Editing a minibinder against a Caldivirga Roadblock/LAMTOR2 domain-containing protein

The target is a Roadblock/LAMTOR2 domain-containing protein from Caldivirga.

Target sequence: MKQGKGLVNGLNDLLESYLRDMEGDVVSVVVSDINGLPIAYKTVINLDINSLSALCALTINHMRKISGETKLGDVEYAIVSYSGYVLYIEYIYGDLLLMVVANNNANMGLITYVTGKYAEYISNLIKSTKDSN

Starting binder sequence: MSEEEFAKELREAFKKEIEKIKEEYENGDIDLEEAVKKIIEAYKTLFEEFLEEYPDEDVDDFYDIYLLII

Modelled complex:
Amino acid sequence: MKQGKGLVNGLNDLLESYLRDMEGDVVSVVVSDINGLPIAYKTVINLDINSLSALCALTINHMRKISGETKLGDVEYAIVSYSGYVLYIEYIYGDLLLMVVANNNANMGLITYVTGKYAEYISNLIKSTKDSN
Amino acid sequence: MSEEEFAKELREAFKKEIEKIKEEYENGDIDLEEAVKKIIEAYKTLFEEFLEEYPDEDVDDFYDIYLLII
């Protein structure tokens, strides 16, 4: 059996589950690495995932620079509120980011809580697959 | 060289290219639109090189390996 076979499918299933749990609040969820490579996504709106992933890589780089200069510690998540949407970005595991686009009326407490749970689920999926190899 | 070892080499080259693009952007050598374009081109190259070496595989096979080596 090939190493890691089905891992992306498991990731896609988790993202589909996430959108169901967040129905009405979240319109897109993306897993990418911090270098701008989009890995998996689910979206109910027309969104340029490639550009979003690349832009987030540049943004995260800048936020890390601020953290280093101010000694505030590591960046854990970011929230950007636009007039129509909220962009929520959270680290998952290693170089992986979980990025969420939500309606601007969404419950941010719910978003941060549920997104944190799914970051943990994704991390566990990857770790358990690595441990079986 | 194993498939995993090859993917690791491709990832390291990709990371180096992204670091270069980030530096060019932060230094003002390229604007935001150009930086985004270059990042997209960099990971497309990553896919192209992997699939050239393993032509019977697909993008999901690449992502499976990529997630294992991060």

All structures and binding effects described here are computed, and none is measured.

Problem. The starting binder is the first reference. Its I39, in helix 2, rests against target G36, A54 and L58. What does I39->M do?

Solution. Predicted binding is essentially unchanged, and the reference stays. Methionine keeps target A54 and L58 but not G36, while binder Y25 leaves target L58. This nonpolar patch seems to accept either side chain.

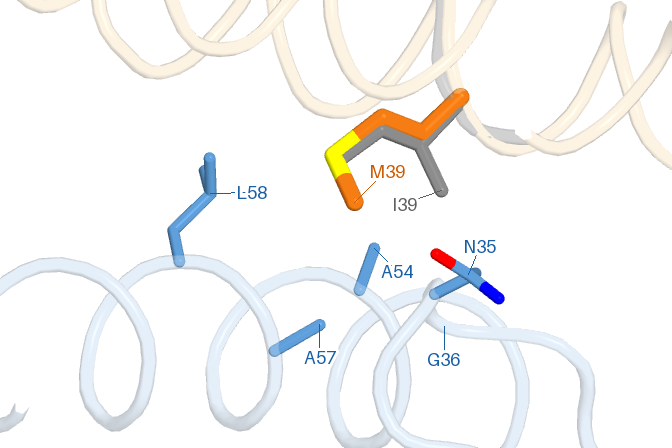
Binder I39->M, with the old side chain gray, the new one orange, and target residues including G36, A54 and L58 blue. Dashes in these pictures mark polar contacts in a single prediction; some don't hold up in repeat predictions, and the text doesn't count them.

Problem. Binder L67, in helix 3, sits among target L7, I39 and L96. How does the mutant L67->F fare?

Solution. Predicted affinity falls sharply, and the edit is dropped. The mutant cannot be placed reliably on the target, so its contacts are unknown. A rigid ring may be too bulky for the space leucine fills.

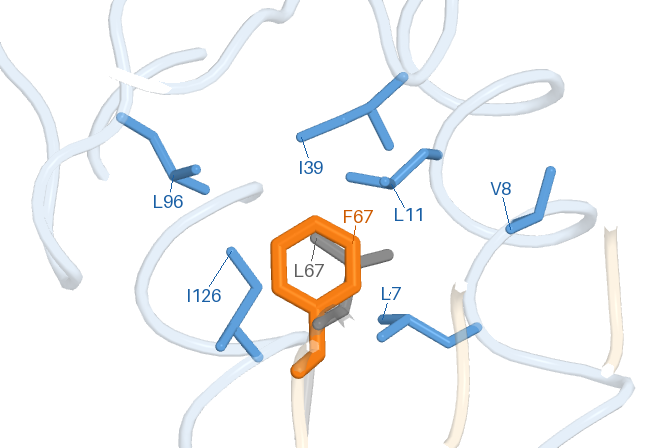
Binder L67->F with target L7, L11, I39 and L96.

Problem. In helix 3, binder Y63 touches target V8, L37, P38 and I39 and hydrogen-bonds to the P38 backbone. What follows from Y63->L?

Solution. The mutant is a better predicted binder and becomes the reference. Leucine keeps only target L37 and I39, while binder D64 gains side contact with target L7. The contacts do not readily explain the gain, though a smaller nonpolar residue may fit this surface more comfortably.

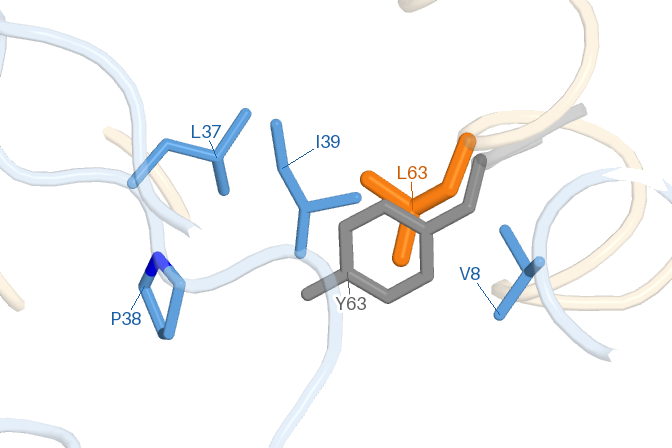
Binder Y63->L with target V8, L37, P38 and I39.

Problem. Binder R11, in helix 1, forms a salt bridge with target D95, and binder I40, in helix 2, touches target N50. What is the effect of R11->Y/I40->V?

Solution. Computed binding stays about level, so neither edit is kept. Tyrosine only grazes target N35, and valine still meets target N50. Binder E3 now pairs with target K2, and binder Y66 reaches target I39, which may offset the lost bridge.

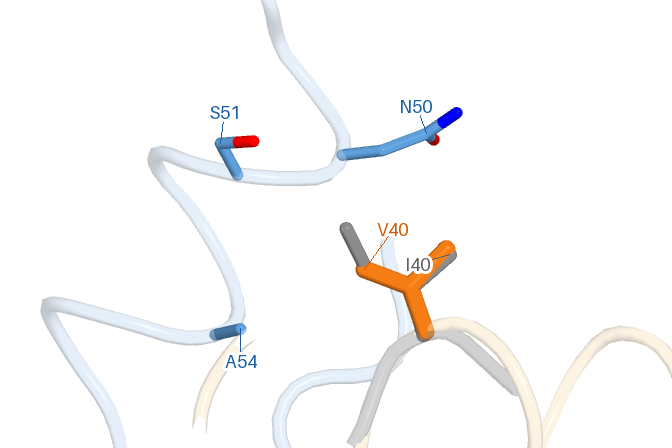
Binder I40->V with target N50, S51 and A54.

Problem. Binder L68, in helix 3, lies against target Q3, G4, L7, T129 and K130. Does L68->M make a difference?

Solution. Predicted affinity hardly moves, and leucine stays. Methionine trades target L7 for N133. Binder L63 also loses target L37, and binder D64 no longer packs against target L7. The largely polar surroundings of the edit may demand no exact shape.

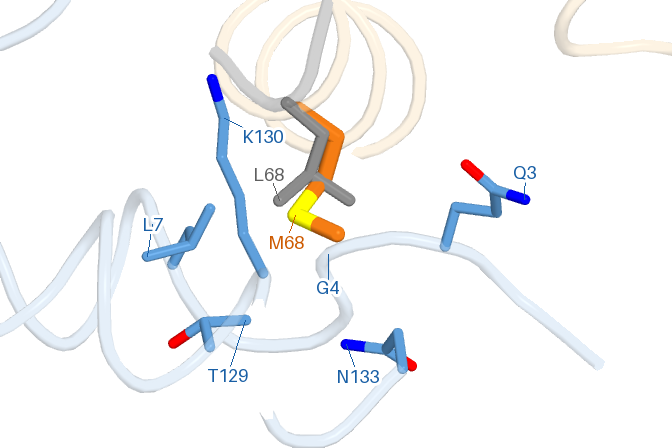
Binder L68->M with target Q3, L7, K130 and N133.

Problem. Binder I18, in helix 1, leans on target N35. What happens with the isomeric edit I18->L?

Solution. Predicted binding is reduced, and the reference stands. Leucine still touches target N35, but binder K22 and E26 lose hydrogen bonds to the target's I34 backbone and H62, respectively, and binder Y25 leaves target L58. Moving the side chain's branch point may shift how helix 1 sits.

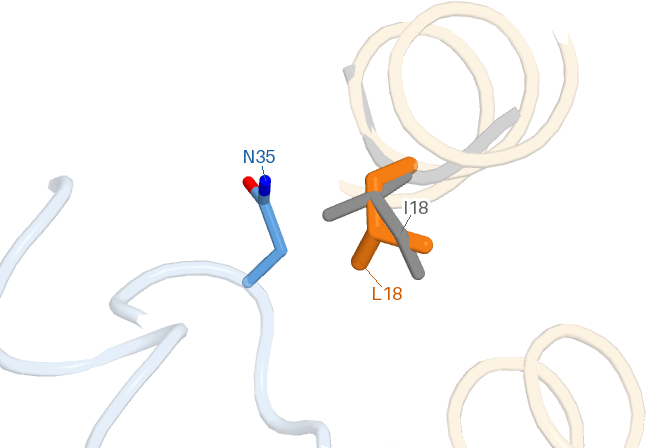
Binder I18->L beside target N35.

Problem. The ring of binder F14, in helix 1, covers target N35 and L37. How does F14->V compare?

Solution. This mutant is expected to be a much weaker binder and is set aside. Valine makes no lasting target contact. Binder R11 loses its salt bridge, binder Y25 loses target L58, and binder K22 switches its hydrogen bond from target I34 to N35. Valine is probably too short to support this part of the interface.

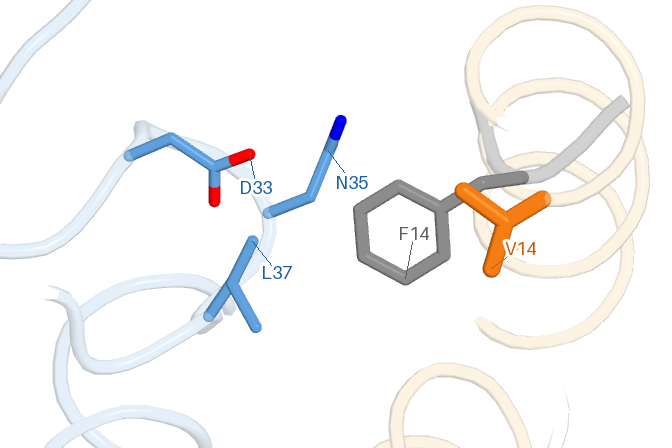
Binder F14->V with target D33, N35 and L37.

Problem. Binder Y66, in helix 3, touches target D33 and L37 and hydrogen-bonds to that aspartate. What does Y66->I bring?

Solution. Computed binding goes down, so tyrosine stays. Isoleucine merely brushes target L37, while binder I39 loses target G36 and binder L68 loses target T129. The site likely benefits from both tyrosine's reach and its hydroxyl, though this edit cannot separate them.

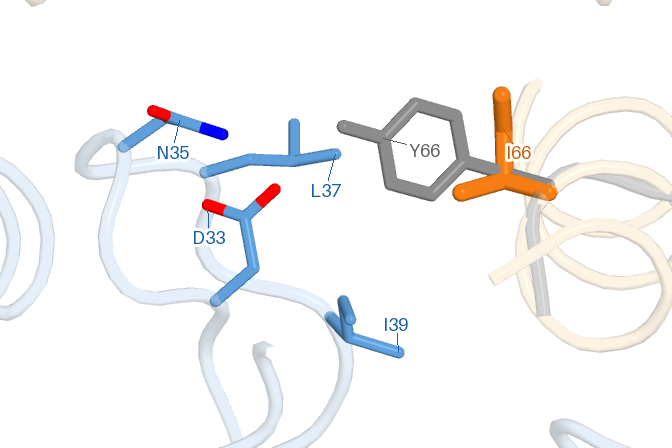
Binder Y66->I with target D33, N35, L37 and I39.

Problem. Binder E57 lies in a loop with no stable target contact, while binder Y66 engages target D33 and L37. What comes of E57->V/Y66->S?

Solution. The mutant is a far poorer predicted binder, and both edits are discarded. Neither new residue holds a target contact. Among other shifts, binder R11 swings from target D95 to D33. Serine's hydroxyl presumably cannot reach as tyrosine's does, although the loop edit may share the blame.

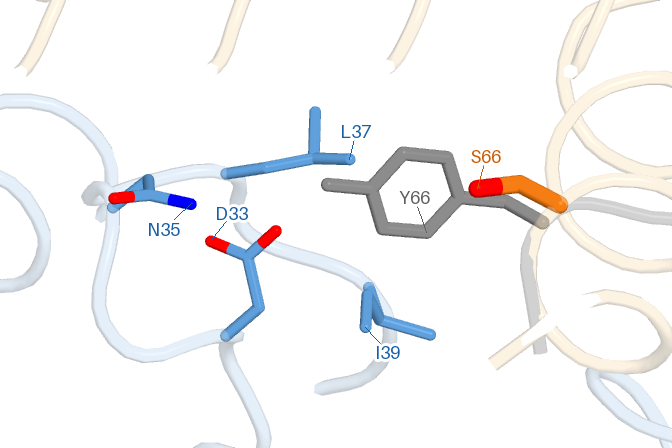
Binder Y66->S with target D33, N35, L37 and I39.

Problem. Binder I18 touches target N35. Binder Y43, in helix 2, spans target G36, L37, P38 and N50, with a hydrogen bond to N50. How does I18->V/Y43->V fare?

Solution. Predicted affinity rises, and both edits join L63 in the new reference. Binder V18 keeps target N35, and V43 touches only target L37. Binder L46 now reaches L37 too, and binder K22 hydrogen-bonds to target N35, though some packing against target G36 and D33 is lost. Smaller side chains may let their neighbours settle closer, but neither edit can be credited alone.

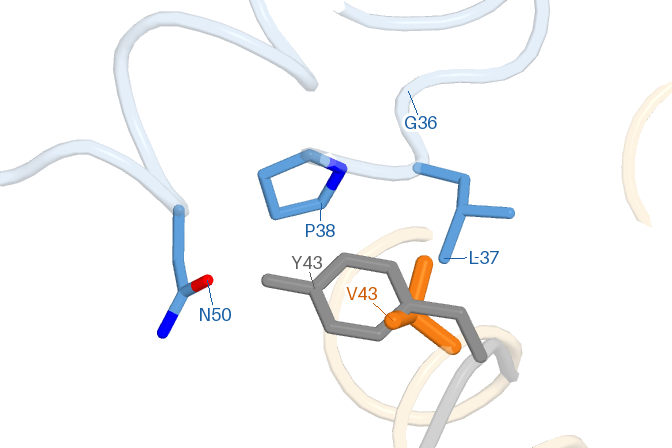
Binder Y43->V with target G36, L37, P38 and N50.

Problem. In this reference, binder L68 contacts target L7, T129 and K130. What does L68->M do here?

Solution. Predicted binding is again about unchanged, and the edit is not adopted. Methionine gives up target L7 and adds Q3, G4 and N133. Contact with these peripheral residues apparently brings no net benefit.

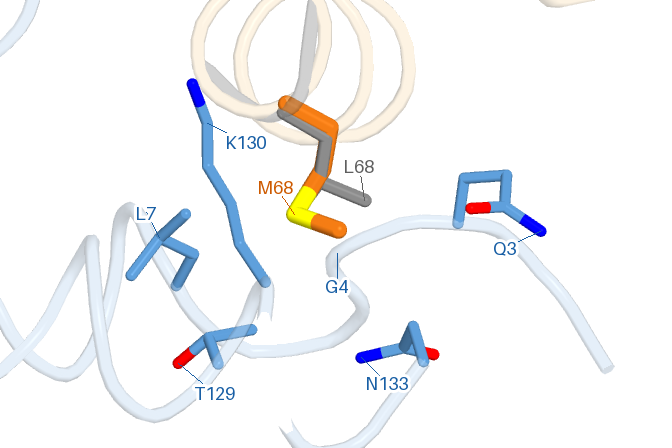
Binder L68->M with target Q3, G4, L7, T129, K130 and N133.

Problem. Binder K22, in helix 1, hydrogen-bonds to target N35 and touches N61, while binder L63 meets target L37 and I39. What is the result of K22->I/L63->Y?

Solution. The mutant is expected to be a weaker binder, so the reference holds. Isoleucine touches target L58 and N61 but forms no hydrogen bond, and binder E26 loses target H62 and K65. Tyrosine recovers its original contacts. The decline agrees with the earlier preference for leucine at binder position 63, but losing the polar contacts of helix 1 may also matter.

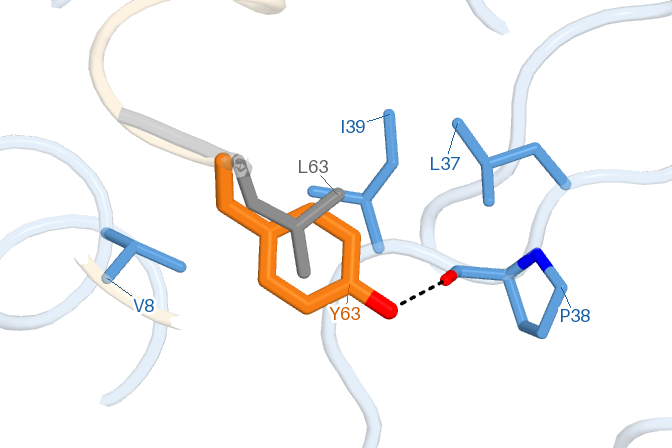
Binder L63->Y with target V8, L37, P38 and I39.

Problem. In helix 1, binder F14 contacts target N35 and L37, and binder Y25 contacts target L58. How does F14->S/Y25->I turn out?

Solution. Predicted affinity falls, and neither edit is carried forward. Serine has no persistent target contact, isoleucine scarcely reaches target L58, and binder E26 loses target H62. The earlier valine mutant suggests that removing the F14 ring contributes, while the share of Y25->I is unresolved.

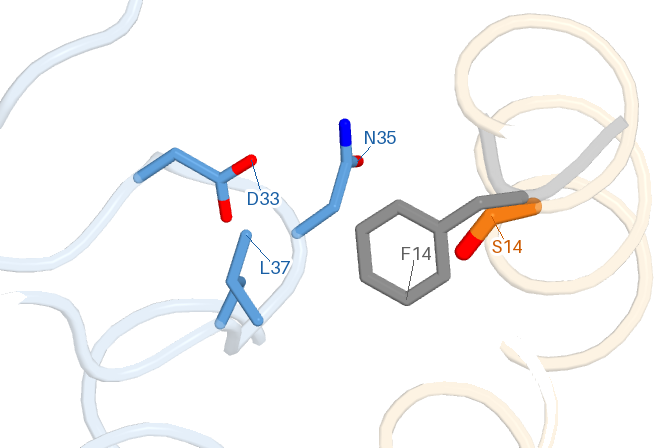
Binder F14->S with target D33, N35 and L37.

Problem. Binder K15, in helix 1, only skims target N35 and D95. What does K15->R change?

Solution. Computed binding remains much the same, and lysine is retained. Arginine just brushes target N35. It preserves the charge at a position that seems marginal to the interface.

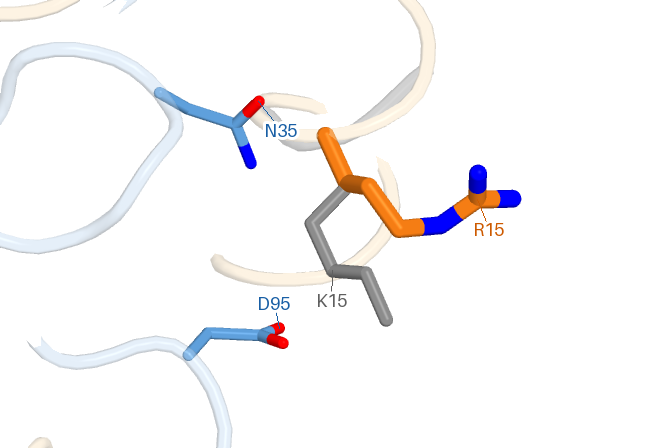
Binder K15->R with target N35 and D95.

Problem. Binder I39 rests on target A54 and L58, and binder L68 on target L7, T129 and K130. What happens with I39->M/L68->M?

Solution. The mutant is about as good a predicted binder as the reference, which stays. Binder M39 keeps both partners, M68 exchanges target L7 for Q3, G4 and N133, and binder K22 loses its bond to target N35. Both sites appear to tolerate methionine, together as they did separately.

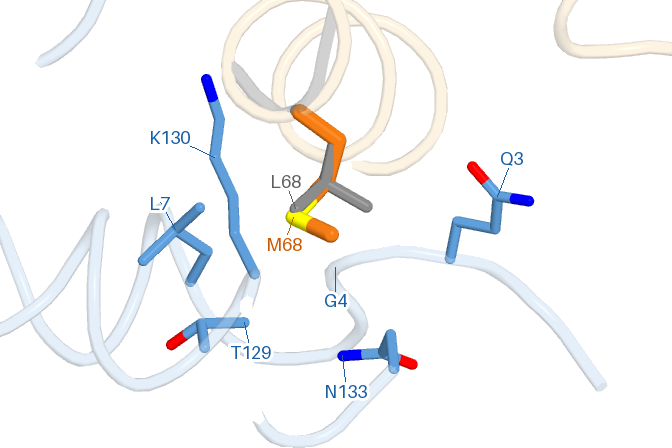
Binder L68->M with target L7, T129, K130 and N133.

Problem. Binder E19, in helix 1, has no regular target partner, and binder I40 touches target N50. What does E19->A/I40->V do?

Solution. Predicted affinity holds roughly steady, and the edits are left out. Alanine likewise finds no partner, and valine keeps target N50. Isoleucine's extra carbon seems dispensable, as in the earlier mutant carrying V40.

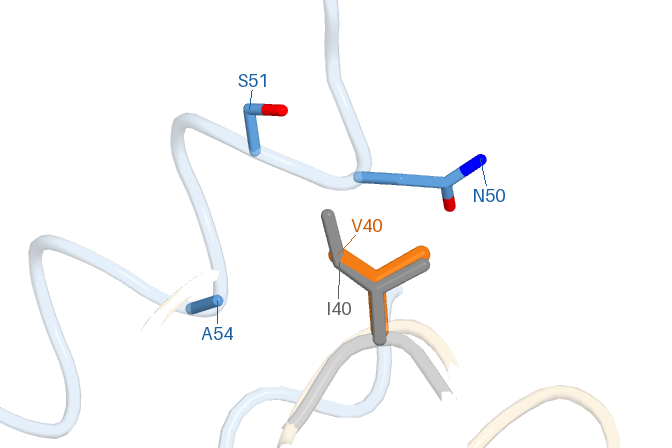
Binder I40->V with target N50, S51 and A54.

The best design overall carries I18->V/Y43->V/Y63->L. Its predicted binding is greatly improved over the start, and its interface is modelled with confidence.

Final binder sequence: MSEEEFAKELREAFKKEVEKIKEEYENGDIDLEEAVKKIIEAVKTLFEEFLEEYPDEDVDDFLDIYLLII

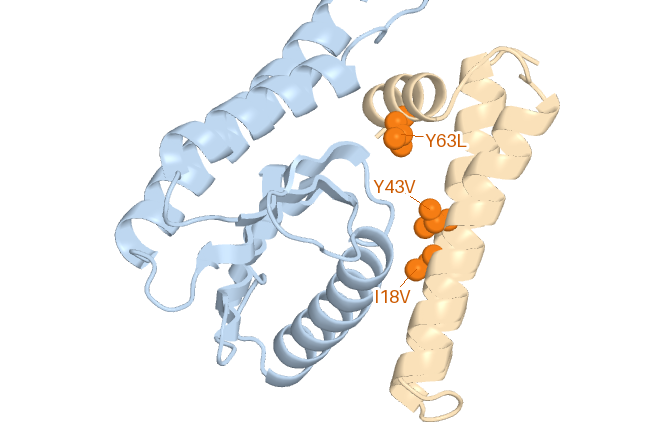
The final complex, with the target pale blue, the binder pale orange and side chains that differ from the start as orange spheres.

The predictions favor a binder that surrounds target L37 with side chains of suitable size. That means aromatic rings at binder F14 and Y66, the latter hydrogen-bonding to target D33, alongside nonpolar V43, L46, F47 and L63. At binder position 67, facing target L7, L11, I39 and L96, they strongly prefer leucine to phenylalanine.

Along helix 1, the favored design has a beta-branched residue at position 18 against target N35, with binder K22 and E26 hydrogen-bonding to target N35 and H62. The valines at binder positions 18 and 43 are supported only as a pair. Binder positions 15, 39, 40 and 68 tolerate the conservative edits tried, without predicted gain.

The predictions argue against shrinking binder F14 or Y66, placing a ring at 67, or putting leucine at 18. They also caution against judging a side chain by how much it touches, since both improved mutants give up a hydrogen-bonded tyrosine for a smaller nonpolar residue.